# Side-chain swaps in a nanobody against a HicA family toxin

The target was an archaeal HicA family toxin of a type II toxin-antitoxin system.

Target sequence: MMKLPVISGKEMAKFLAGLGFMQIGQRGSHVIFLKEIAGRRCKPVVPLHSELAPGTLLSIIKQAGMTRKEFMELYYKR

Starting nanobody, numbered sequentially along the chain: ELQLVESGGGLVQAGGSLTVSCAASGFTFSTVAMGWSRQAPGKERELVAYISRGGSTYYEDTVKGRFTISRDNAKNTLYLQMNSLKPEDTAMYYCARFSSGIYYKTYWGQGTQVTVSG

Predicted structure:
């Protein structure tokens, strides 16, 4: 129901780090994270743009092993 | 001040074994995930292994079964035991302290060279 937040790449990176994702690399303006969830390796890549396009944010959420609903619950519950 | 000092690198023959170590200081070692990455000449740095604060481990597919990561929280030391070494394991090996809480950036050491001949 709630709309995706408008957030920066740095804000998204900090959010993922707070969920236990570890930065395992950086390639230019893109940071690469890793977290193992239920035996699966989730490797979201976050562009450090000042504002993430909604499609980019949704892609990162999926790469992080979350549904949109799970992301929204975690983000707004903080 | 945060420091990661790798040691134990060297020249080893293919099929041989080597242990590299990382002495850590300047942070509470037992509360963070630690790991090893490597970079071969002309290649991008790649994650090799990590170990969580609770001891759970992860290995990159090409080293699984040959490498063992471990940590000694009493000595603030991270280890990587490398067995059945291959020439493609030749790289600079870097100790990593991974982020926790609101920080996302990983701190890397200066590296220790592992060279596998044969």

Binding was never measured; all structures and outcomes described here are computed predictions.

## R53K + F98M + K105R

The mutant R53K + F98M + K105R was a poorer predicted binder than the starting design. In the binder's CDR3, F98 had rested against target M22, Q23 and I24, and K105 had grazed Q23, while R53 in CDR2 had no lasting contact. The mutant could not be placed reliably on the target, and the loss could not be assigned to any one swap.

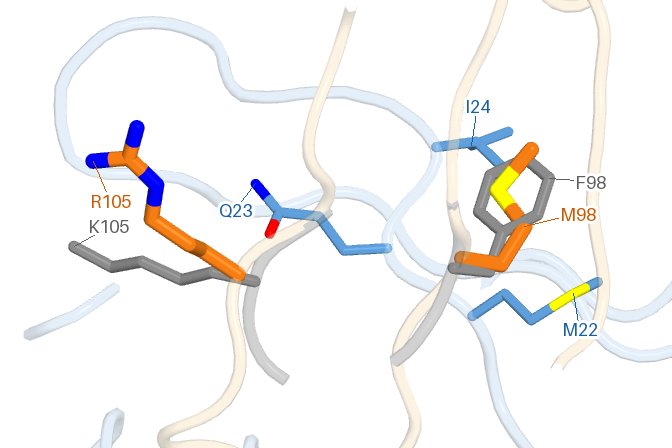
F98M and K105R laid onto the earlier pose, with old side chains in gray, new ones in orange and target M22, Q23 and I24 in blue. Throughout, dashed lines are the polar contacts of just the one model drawn; the discussion ignores those that don't recur across predictions.

## F98M

F98M alone was disfavored by the calculation. Without the ring that had covered target M22, Q23 and I24, no dependable binding pose emerged. Flexible methionine may have been a poor substitute for a flat aromatic surface in this background.

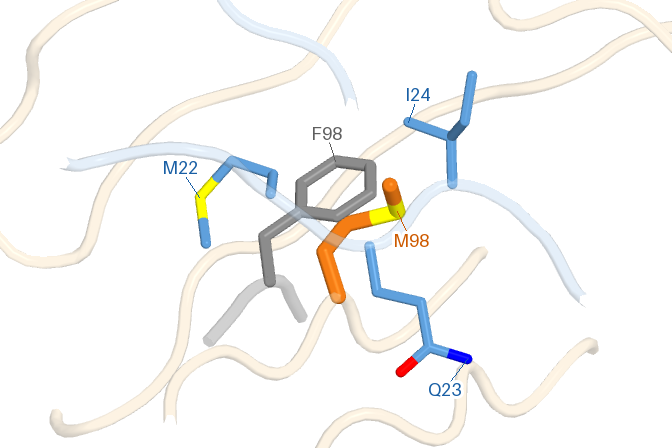
F98M beside target M22, Q23 and I24.

## G101E

The CDR3 swap G101E was predicted to be harmful. The glycine backbone had hydrogen-bonded to the backbone of target G18, in a helix, whereas the mutant's placement was uncertain. Glutamate allows fewer backbone conformations than glycine and may have hindered that close approach.

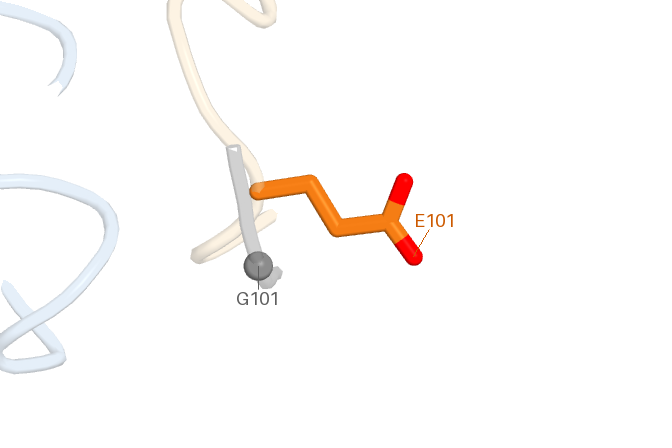
G101E laid onto the earlier pose, with no target residue near enough to draw.

## Y104F

With Y104F in CDR3, the modelled interface deteriorated. The tyrosine had lain against target A13 and F33, where a helix meets a strand, and the mutant had no well-defined pose. Only a hydroxyl was removed, so these packing contacts did not readily explain the loss.

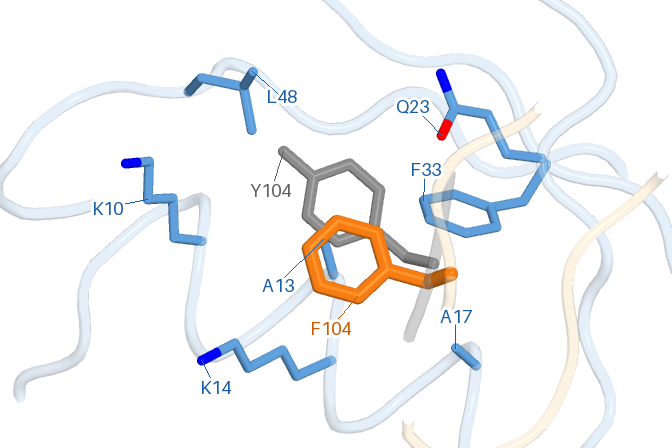
Y104F among target residues including A13, K14, F33 and L48.

## Y50V

Y50V in CDR2 gave a poorer predicted binder, leaving the starting sequence as the working design. The tyrosine had contacted the hydrophobic target strand residues M22 and L34. Valine was probably too short to cover them, and the calculation settled on no clear pose.

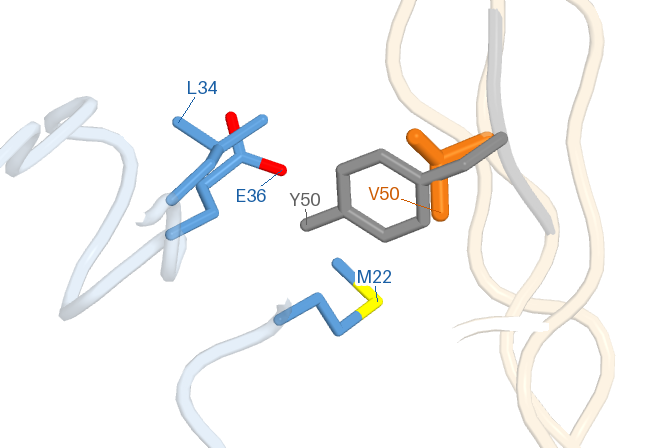
Y50V laid onto the earlier pose, with target M22, L34 and E36.

## A33V + F98M + Y104W

The modelled interface improved with A33V + F98M + Y104W, which became the working design. In CDR1, V33 packed against target M22, which alanine had only brushed. Binder M98 kept the contact with M22 but not those with Q23 and I24. Binder W104 lay against target A13, K14, V31 and L48, where tyrosine had met A13 and F33, and binder S99 gained a hydrogen bond to the target Q23 backbone.

Since F98M alone had been disfavored, the larger nonpolar surfaces at 33 and 104 may have compensated for it or altered its setting. Their contributions were not separated.

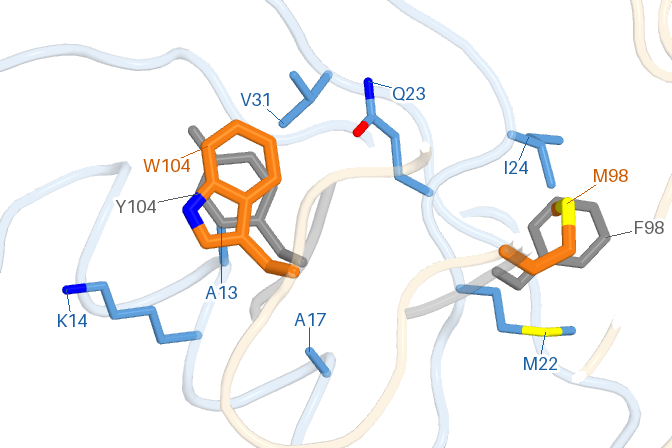
Y104W and F98M with target residues including A13, K14, M22 and V31.

## M98L

The calculation disfavored M98L relative to the new working design. Methionine had leaned on target M22, but with leucine the complex was poorly defined. Both are hydrophobic and similar in size, which suggested that the branched shape fitted less well.

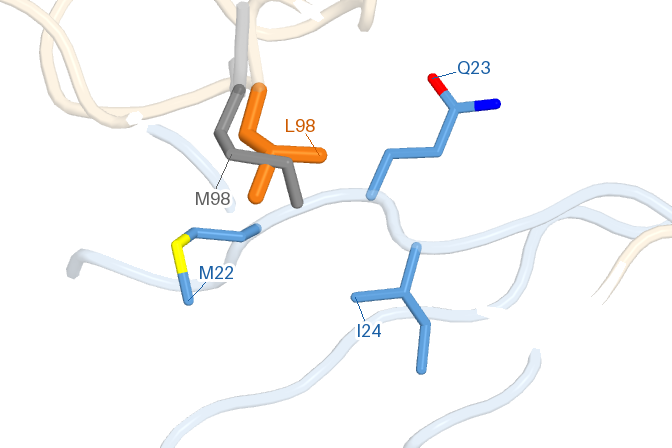
M98L beside target M22, Q23 and I24.

## G101E in the V33, M98, W104 background

Applied to the working design, G101E was predicted to be helpful and was carried forward. The glycine now only skimmed target A17 and G18, without its original hydrogen bond. Glutamate packed against G18, and binder framework residue W108 gained contact with target G25. The same swap had been harmful in the starting design, perhaps because there it had a backbone hydrogen bond to disrupt.

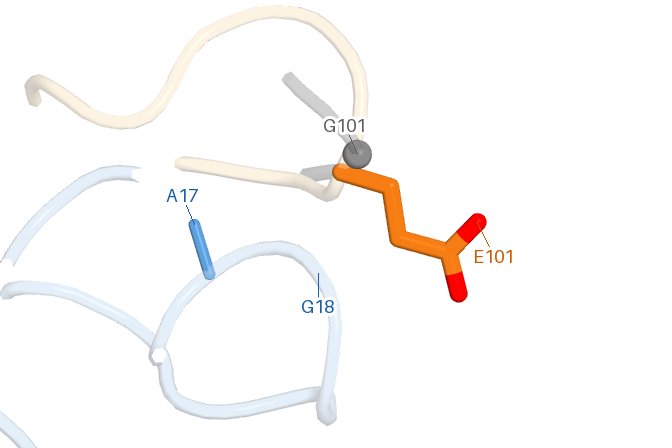
G101E next to target A17 and G18.

## M98S

M98S produced a much poorer predicted binder. In the working design, the methionine now lay against target I24, whereas the mutant lacked a reliable pose. Small, polar serine presumably left this hydrophobic part of the strand uncovered.

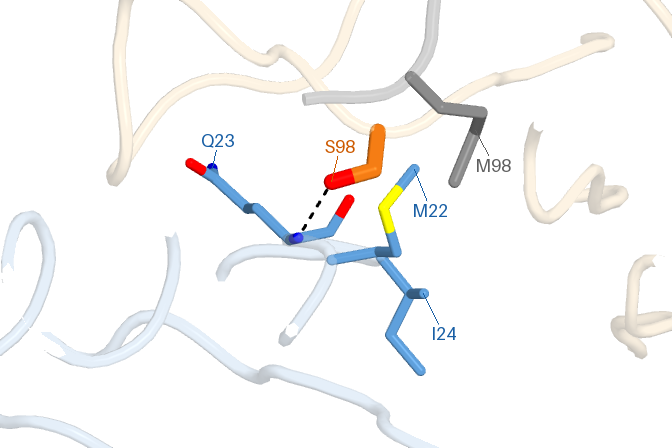
M98S with target M22, Q23 and I24.

## Y58V + S100N + E101I

Y58V + S100N + E101I was strongly disfavored by the calculation. In CDR2, Y58 had packed against target L34 and R41 and hydrogen-bonded to R41. In CDR3, S100 had lightly touched target A17, and E101 had rested on G18. No convincing complex was obtained. Valine lacks tyrosine's reach and hydroxyl, making it a plausible cause, but either CDR3 swap could have contributed.

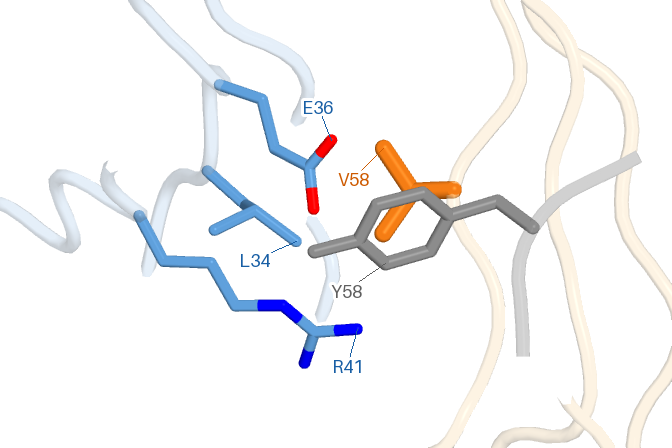
Y58V with target L34, E36 and R41.

## K105H

The modelled interface deteriorated sharply with K105H. This CDR3 lysine had made only glancing contact with target Q23, yet the mutant could not be positioned with confidence. That contact did not explain so large an effect, which may have involved loop shape or charge.

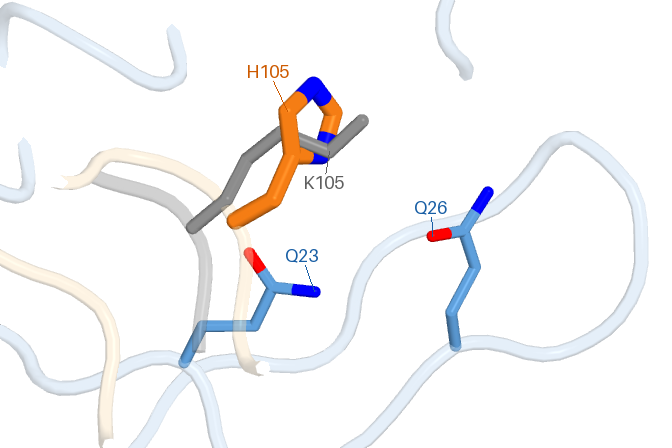
K105H near target Q23 and Q26.

## V33I

V33I was predicted to be harmless but brought no gain, so valine was kept. Both side chains packed against target M22, suggesting that this CDR1 position had room for an extra methylene group without needing it.

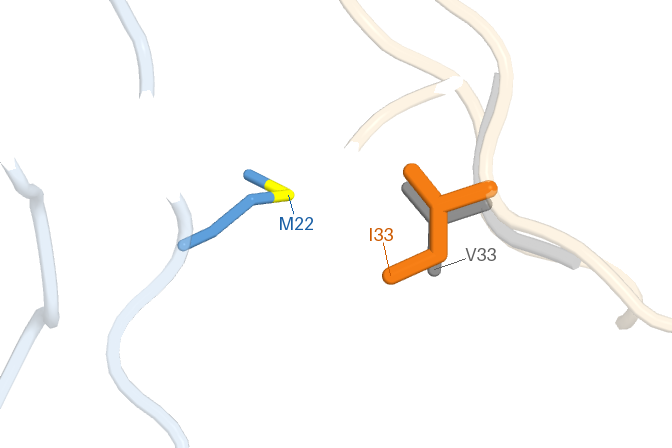
V33I against target M22.

## M98W

M98W was predicted to be very harmful. The methionine's contact with target I24 gave way to an uncertain pose, possibly because the indole was too bulky. Together with the leucine and serine mutants, this pointed to a need for a slender hydrophobic chain in this background.

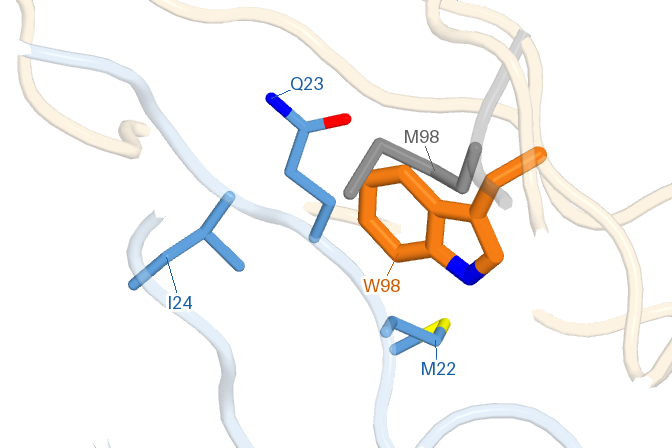
M98W laid onto the earlier pose, with target M22, Q23 and I24.

## S100L

The S100L mutant was a far poorer predicted binder. Serine had scarcely reached target A17, and leucine left the nanobody without a settled placement. Little direct contact was at stake, so the small residue may instead have supported the conformation of CDR3.

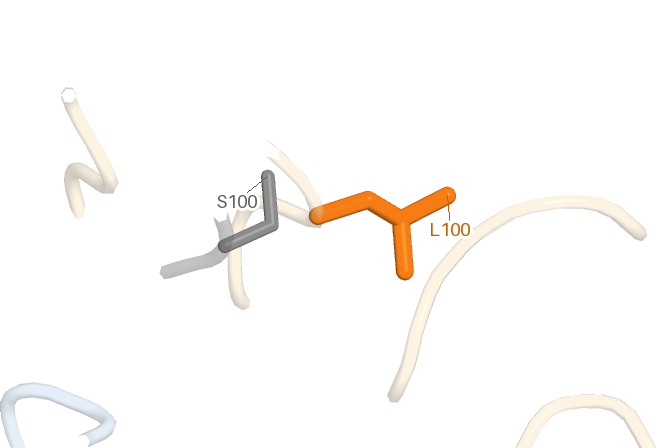
S100L laid onto the earlier pose, with no target residue near enough to draw.

## Y103D

The calculation strongly favored Y103D, and it joined the working design. Neither tyrosine nor aspartate at this CDR3 position made persistent contact with the target, although binder S99 gained packing against target M22. Direct contacts therefore did not account for the gain. Aspartate may have adjusted the loop or complemented the target's net positive charge.

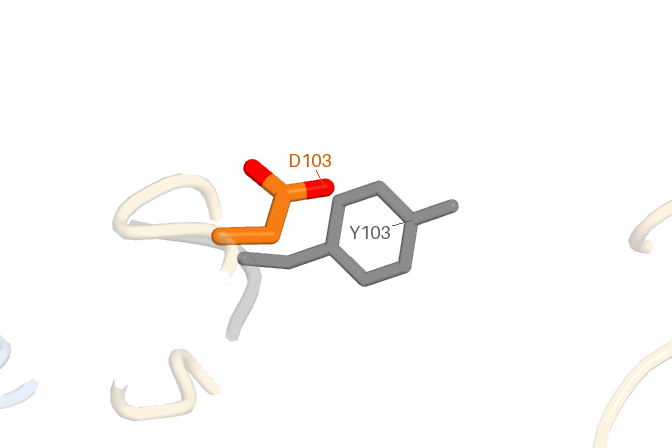
Y103D, with no target residue close enough to be shown.

## Y50W

With Y50W, the modelled interface deteriorated greatly. Tryptophan contacted target M22 as tyrosine had, but the salt bridge between binder D61 and target R41 was lost. The larger ring may have shifted the nanobody enough to separate that pair.

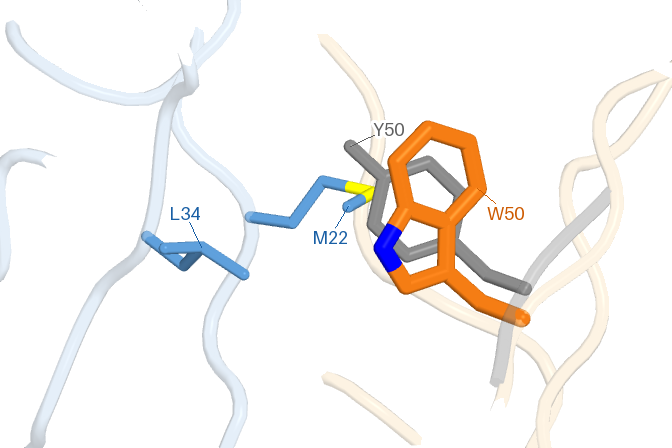
Y50W beside target M22 and L34.

## R53K

R53K left predicted binding essentially unchanged and was not adopted. Neither residue engaged the target steadily from this CDR2 position, and the positive charge was conserved, consistent with a neutral outcome.

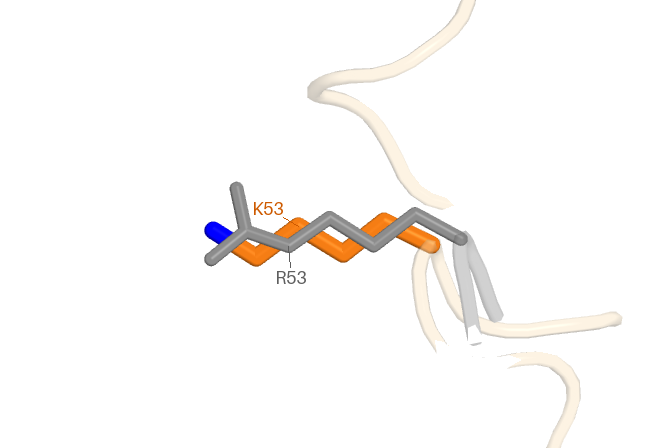
R53K, with no target residue within drawing range.

## Y50F + Y58R + S100K

Y50F + Y58R + S100K was predicted to be highly harmful. Binder Y50 had contacted target M22, Y58 had engaged target L34 and R41, and S100 had grazed target A17. The mutant yielded no trustworthy pose. Arginine at 58 would replace a hydrogen-bond partner of R41 with a like charge, and lysine at 100 would add positive charge near a basic target, but neither effect was isolated.

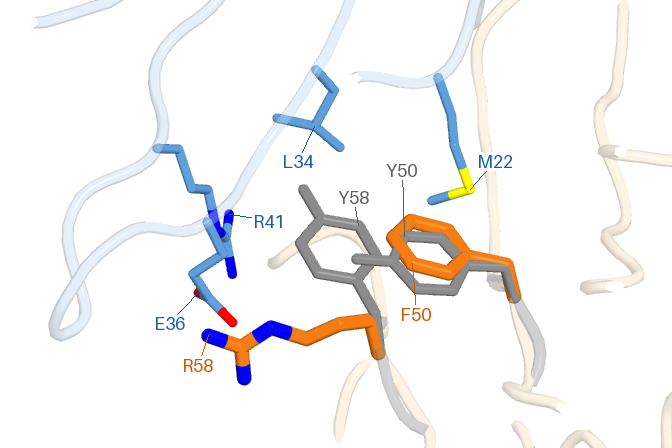
Y58R and Y50F laid onto the earlier pose, with target M22, L34, E36 and R41.

## S100W

S100W was heavily disfavored by the calculation. Serine had been in marginal contact with target A17, and with tryptophan the binding pose was unresolved. As with leucine, a large hydrophobic side chain appeared unsuited to this point in the loop.

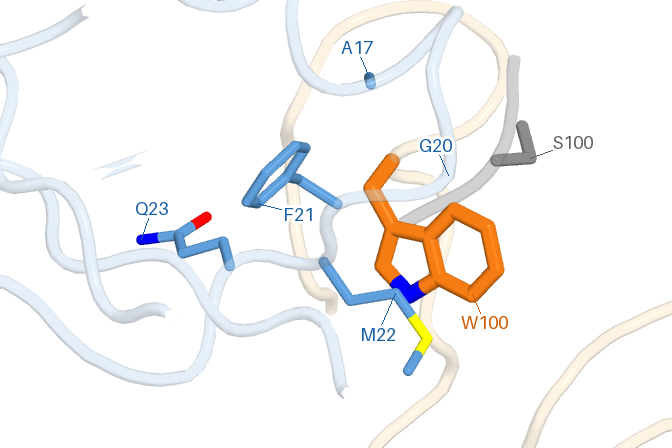
S100W laid onto the earlier pose, with target residues including A17, F21 and M22.

## A33V + F98M + G101E + Y103D + Y104W

The best design carried A33V + F98M + G101E + Y103D + Y104W. It was a far better predicted binder than the start, and its interface was modelled with confidence.

Final sequence: ELQLVESGGGLVQAGGSLTVSCAASGFTFSTVVMGWSRQAPGKERELVAYISRGGSTYYEDTVKGRFTISRDNAKNTLYLQMNSLKPEDTAMYYCARMSSEIDWKTYWGQGTQVTVSG

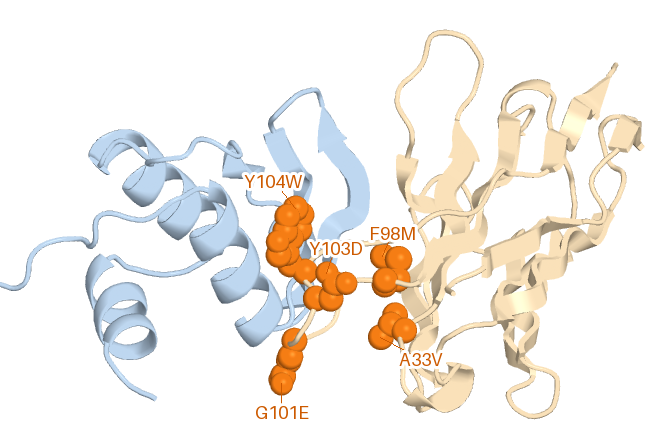
The whole final complex, with the target in pale blue, the binder in pale orange and side chains that differ from the start as orange spheres.

## What the predictions favored

The predictions favored closely fitted hydrophobic cover for the target strand at M22 to I24. Binder V33, Y50, M98 and S99 gathered around M22, and binder L47 covered I24, while S99 and T106 hydrogen-bonded to the target Q23 backbone. Position 33 accepted valine or isoleucine, and position 50 preferred tyrosine to valine or tryptophan. With V33 and W104 present, position 98 preferred methionine to leucine, serine or tryptophan.

At the target helix, the favored design placed a large aromatic, W104, across target A13, K14, V31, F33 and L48, with E101 against target G18. Acidic framework residues E44, E60 and D61 formed salt bridges with target R27, K43 and R41, respectively, and binder Y58 supplied both packing and a hydrogen bond at R41. Aspartate was much preferred to tyrosine at binder position 103, despite making no steady contact.

The calculations argued against bulky hydrophobic residues at 100, histidine at 105 and, in the starting design, phenylalanine at 104. Replacing Y58 also looked unfavorable, though it was tested only alongside other swaps. Some preferences depended on context: F98M and G101E were each disfavored alone in the starting design, yet both belonged to the best predicted binder.